# A nanobody against a PqqD family chaperone

The target is a lasso peptide biosynthesis PqqD family chaperone from Gammaproteobacteria.

Target sequence: MSELTLDCKLRRKPDQIFTDMDGDTVMMVPETGNYFGISGTGSRIWELLEAPQSITDIVEQICNEYEVTEQQCQQDTLSFCQSLVDNQLVDIQS

Starting nanobody, numbered sequentially along the chain: QVQLVESGGGLVQAGGSLRLSCAASGNSFDVYLMGWYRQTPGSQRELVATILVRNNNYAGNTNYVDSVKGRFTISGDNAKNTVYLQMSSLKPEDTAVYYCNLLKFLTLHGDPGNYWGQGTQVTVSS

Every structure and binding effect described here is computed, and none has been measured.

## CDR3 against the target's strands and helices

We begin with valine in place of the binder's Leu106. This CDR3 leucine rests against the target's Phe36, Ile38, Phe80, Ser83 and Leu84, while its backbone hydrogen-bonds to Gly37 and Ser39. The substitution is predicted to weaken binding. No reliable bound structure emerges, but a shorter side chain may fail to span this largely hydrophobic pocket.

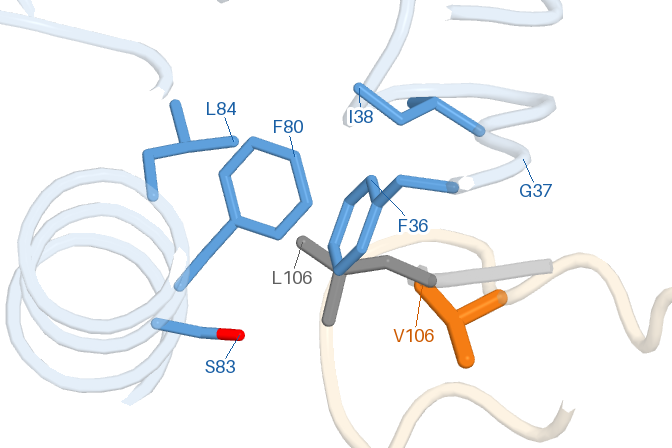
Valine in place of Leu106 near the target's Phe36, Phe80 and Leu84, with the old side chain gray, the new one orange and target residues blue. These views use one predicted model apiece and draw its polar contacts as dashes; the description keeps to bonds found in a majority of the models.

Next comes phenylalanine in place of Leu106, in the same pocket. This candidate is predicted to bind more weakly. Its placement is uncertain, so we can only suspect that the rigid ring fits poorly.

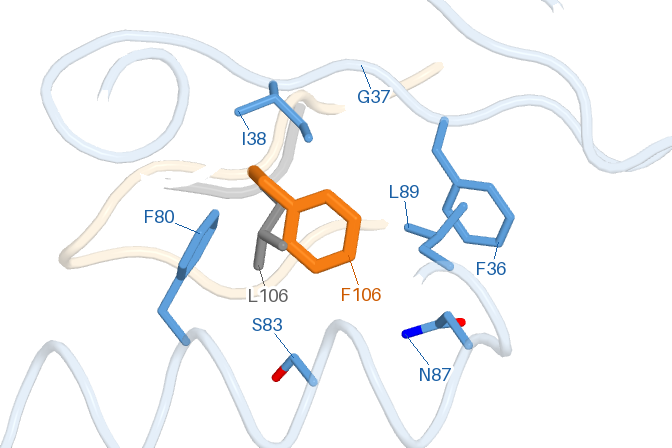
Phenylalanine in place of Leu106, with the target's Phe36, Ile38 and Phe80.

Isoleucine in place of Leu106 offers those neighbors the same volume, branched closer to the backbone. It is inferior by the score, again without a dependable structure. Shape seems to matter here as well as hydrophobicity.

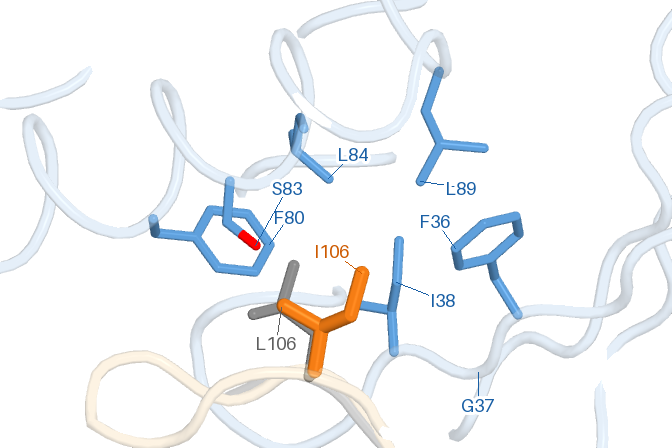
Isoleucine in place of Leu106, with the target's Phe36, Phe80 and Leu84.

One residue back, we have tryptophan in place of Phe105, whose ring lies across the target's Asp24, Val26, Gly37, Ile38 and Ser39. The change is predicted to be deleterious. The complex is too uncertain to inspect, though the double ring may be too bulky.

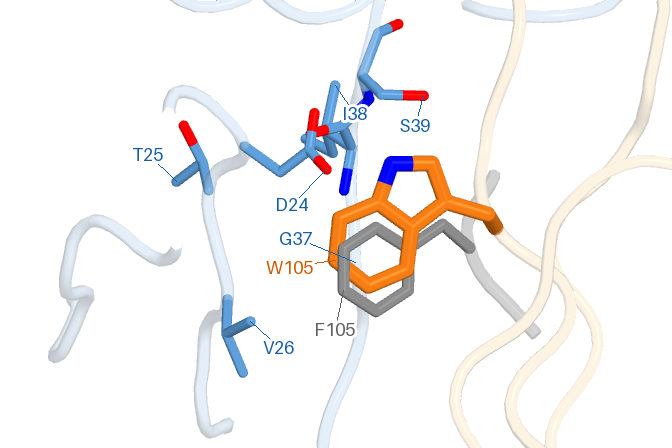
Tryptophan in place of Phe105, with the target's Asp24, Val26 and Gly37.

Now consider histidine in place of Leu108, which touches Thr41, Asp76 and Phe80 on the target's helices. Binding is predicted to weaken. With no trustworthy arrangement to examine, one guess is that a polar ring replaces leucine's hydrophobic packing poorly. The starting design remains the current lead.

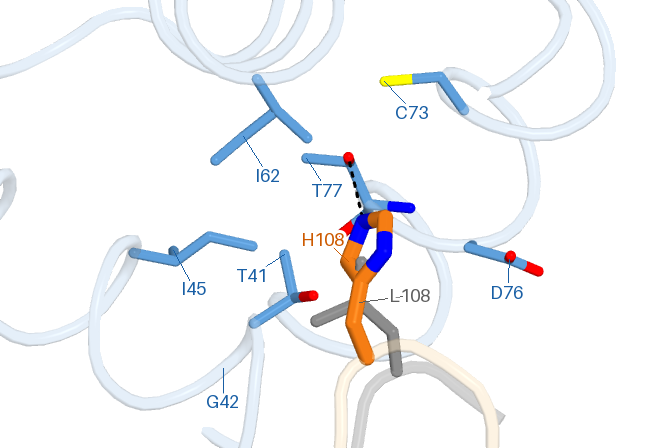
Histidine in place of Leu108, with the target's Thr41, Ile45 and Asp76.

The next candidate has serine in place of Thr107, which leans on the target's loop residue Ser39. It is predicted to bind more tightly and becomes the current lead. The serine only grazes Ser39 and Phe80, while in CDR2 the binder's Arg54 gains a hydrogen bond to the backbone of the target's Met21. Losing a methyl group may let CDR3 settle differently, but the local contacts do not explain the gain.

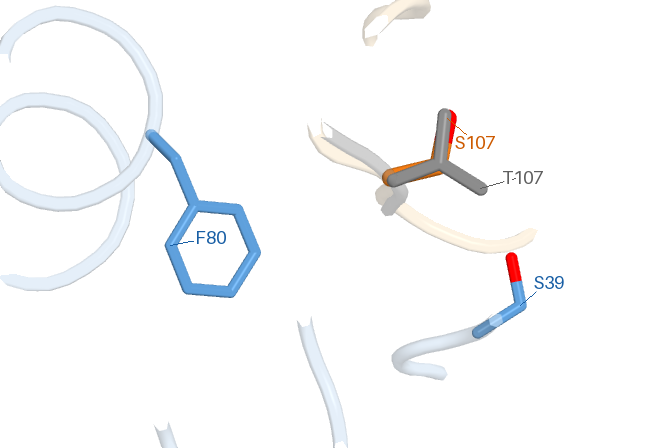
Serine in place of Thr107, with the target's Ser39 and Phe80.

## CDR2 beside Met21

With Ser107 carried forward, we turn to tyrosine in place of Leu52, a CDR2 residue lying against the target's Met21. The substitution is predicted to strengthen binding, and it joins the current lead. Tyrosine keeps that packing and adds hydrogen bonds to the Met21 backbone and to Asp24, although Arg54 gives up its own bond to Met21. A ring with a hydroxyl probably suits this mix of nonpolar surface and polar groups.

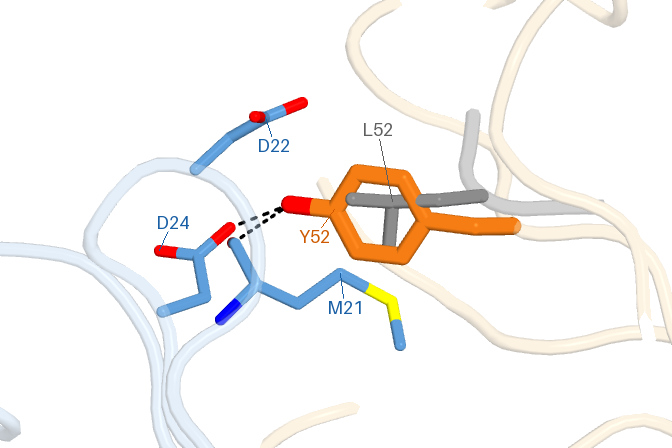
Tyrosine in place of Leu52, with the target's Met21, Asp22 and Asp24.

## CDR3 around Phe36 and Gly37

Farther along CDR3 comes isoleucine in place of Pro112, which sits against the target's Phe36. This candidate is predicted to bind much more weakly. Isoleucine still touches Phe36, but the binder's Leu106 loses the target's Leu84, and Leu108 loses a contact it has in the current lead, with Ile45. Proline's constrained backbone probably shapes the loop so that both leucines seat properly.

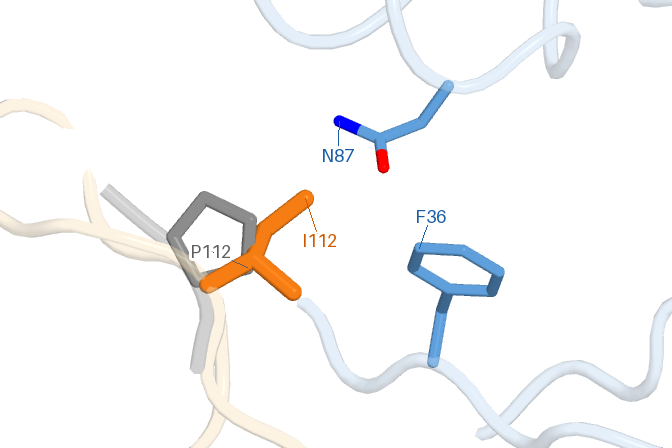
Isoleucine in place of Pro112, with the target's Phe36 and Asn87.

Next door we have glutamate in place of Asp111, which just brushes the target's Ser83. The change is predicted to be neutral, so aspartate stays. The longer side chain does hydrogen-bond to Ser83, but that may earn little if it merely replaces a bond to water.

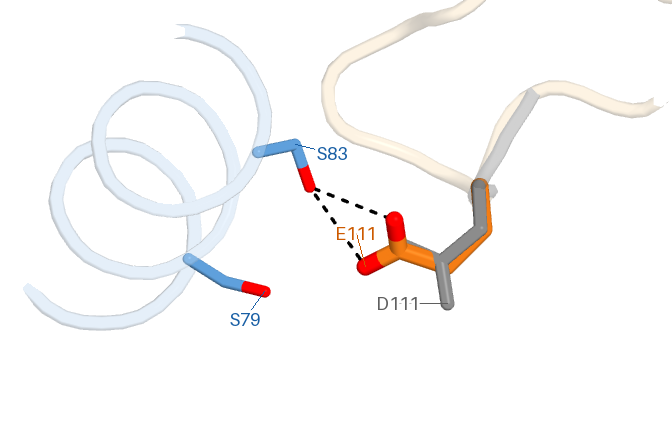
Glutamate in place of Asp111, with the target's Ser79 and Ser83.

Tyrosine in place of Phe105 adds a hydroxyl to the ring that covers the target's Val26, Gly37 and their neighbors. By the score, it is far inferior to the current lead. No credible bound structure results, but the site may have no room for the extra polar group.

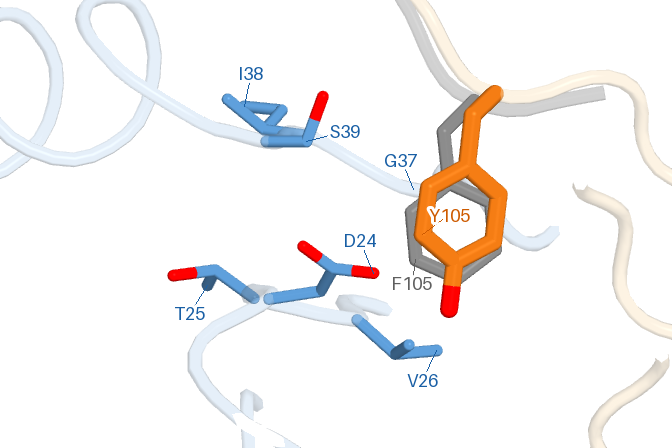
Tyrosine in place of Phe105, with the target's Asp24, Val26 and Gly37.

Isoleucine in place of Phe105 presents an aliphatic side chain to that same surface. It is predicted to weaken binding greatly, and its position is likewise unresolved. Glycine has no side chain, so Gly37 plausibly offers a flat patch that a ring covers better.

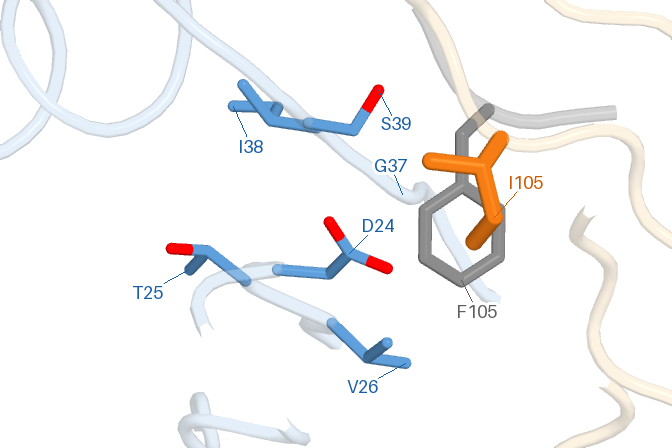
Isoleucine in place of Phe105, with the target's Val26, Gly37 and Ile38.

Then comes serine in place of Leu106, which in the current lead contacts the target's Phe36, Phe80, Ser83 and Leu84. The substitution is predicted to be strongly deleterious. Serine keeps Phe36 and both backbone hydrogen bonds but loses the three helix residues. Although the binder's His109 gains a hydrogen bond to the target's Asp76, polar bonds apparently cannot make up for an underfilled pocket.

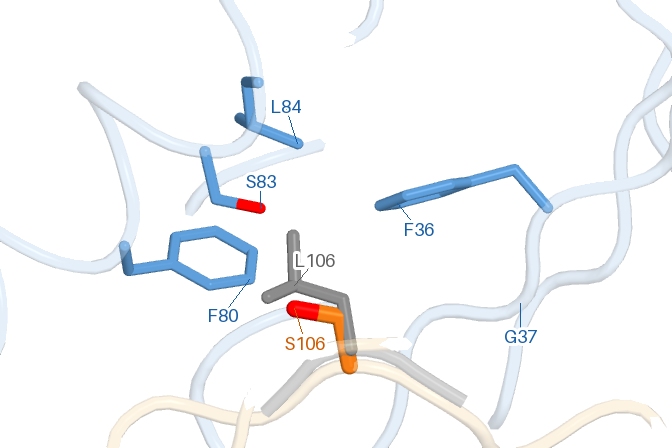
Serine in place of Leu106, with the target's Phe36, Phe80 and Leu84.

Glutamate in place of Leu106 brings a longer, charged side chain to those residues. Much weaker binding is predicted. There is no firm structure to read, but burying a carboxylate among hydrophobic groups is usually costly.

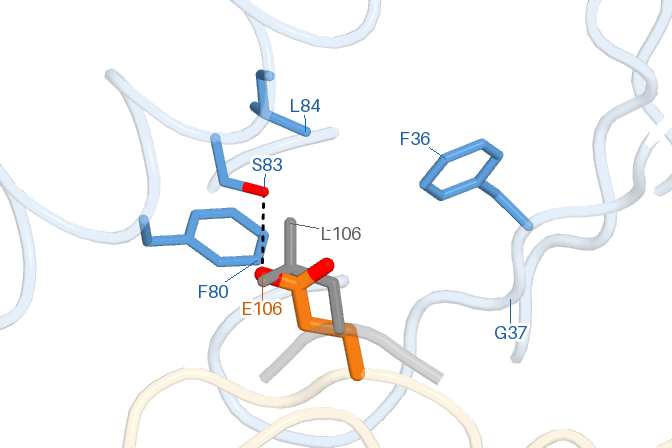
Glutamate in place of Leu106, with the target's Phe36, Phe80 and Ser83.

## CDR2 facing Tyr35

We move to histidine in place of Thr50, a CDR2 residue with no lasting contact to the target. This candidate is predicted to bind far more tightly and takes over as the current lead. Histidine packs against the target's Tyr35, and the binder's framework residue Asn63 gains a hydrogen bond to the same tyrosine. The ring probably fills a gap that threonine leaves open, and may hold Tyr35 within reach of Asn63.

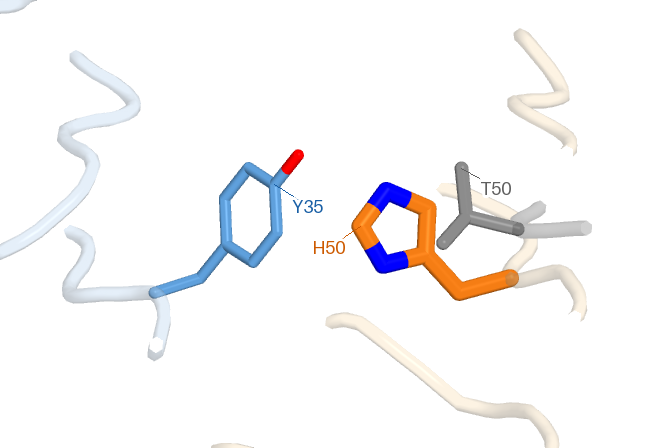
Histidine in place of Thr50, with the target's Tyr35.

## CDR1 and CDR3 around Ser39

On the lead carrying His50, we try tyrosine in place of Val31, a CDR1 residue touching the target's Asp24 and Ser39. It is far inferior by the score. Both contacts survive, yet the binder's Tyr52 loses its hydrogen bond to the Met21 backbone, and Arg54 loses its salt bridge to Asp24. The larger side chain seems to disturb the neighboring polar network.

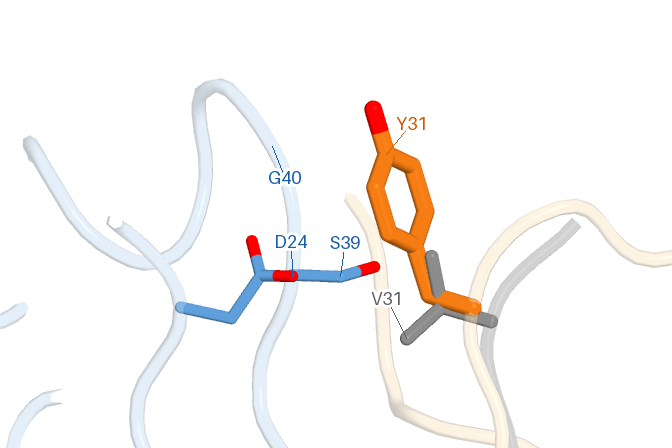
Tyrosine in place of Val31, with the target's Asp24, Ser39 and Gly40.

Phenylalanine in place of Leu106 returns in this new setting, where leucine still meets the target's Phe36, Phe80, Ser83 and Leu84. It is predicted to weaken binding sharply. This time the structure is readable: the backbone bonds persist and the binder's His109 hydrogen-bonds to Asp76, but the Leu84 contact disappears. Despite its size, the ring apparently cannot seat as leucine does.

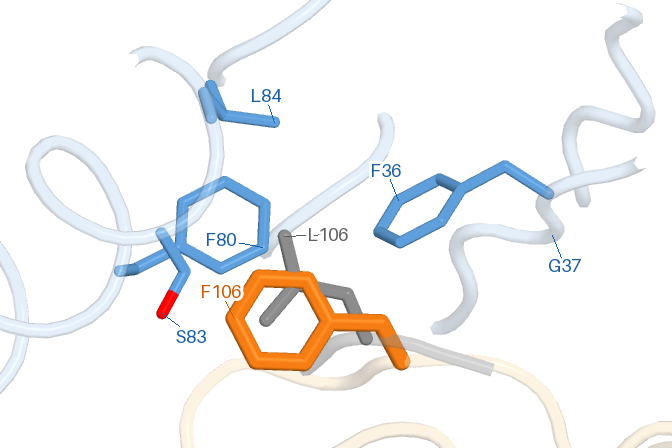
Phenylalanine in place of Leu106, with the target's Phe36, Phe80 and Leu84.

We also revisit tyrosine in place of Phe105, which still spans the target's Asp24, Val26, Gly37, Ile38 and Ser39. This candidate is predicted to bind far more weakly. Tyrosine keeps every one of those contacts except Val26, suggesting that the hydroxyl shifts the ring off its hydrophobic partner.

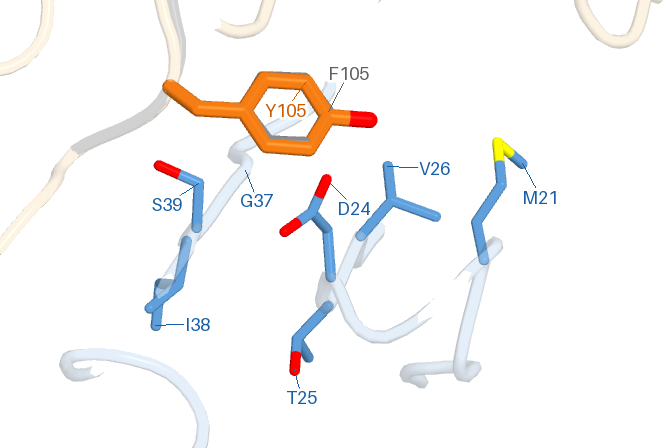
Tyrosine in place of Phe105, with the target's Asp24, Val26 and Ile38.

## The whole interface

The best design carries serine in place of Thr107, tyrosine in place of Leu52 and histidine in place of Thr50. It is predicted to bind far more tightly than the starting nanobody, and its interface is modelled with confidence.

Its sequence is: QVQLVESGGGLVQAGGSLRLSCAASGNSFDVYLMGWYRQTPGSQRELVAHIYVRNNNYAGNTNYVDSVKGRFTISGDNAKNTVYLQMSSLKPEDTAVYYCNLLKFLSLHGDPGNYWGQGTQVTVSS

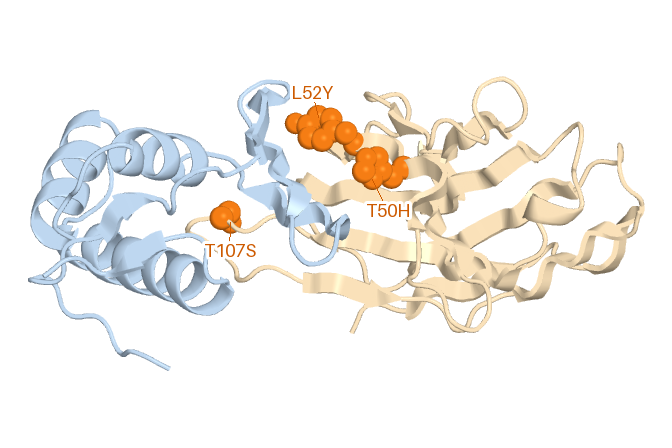
The whole final complex, with the target pale blue, the binder pale orange and the side chains that differ from the start as orange spheres.

What does this target want? In CDR3, the predictions favor phenylalanine at 105, over the target's Val26 and Gly37, and leucine at 106, reaching from Phe36 to Phe80 and Leu84 with its backbone bonded to Gly37 and Ser39. They also favor a small serine at 107, leucine at 108 against the helices, and proline at 112, probably for loop shape. Either acidic residue serves at 111.

In CDR2, they favor rings that can also make polar interactions: histidine at 50 against the target's Tyr35, and tyrosine at 52 bonding to Met21 and Asp24. Beside them, the binder's Arg54, which no candidate varies, forms salt bridges to Asp22 and Asp24.

The predictions argue against changing the size, shape or polarity of Phe105 and Leu106, putting a polar ring at 108, giving up Pro112, or adding bulk at 31. A substitution can keep its own contacts and still cost its neighbors theirs.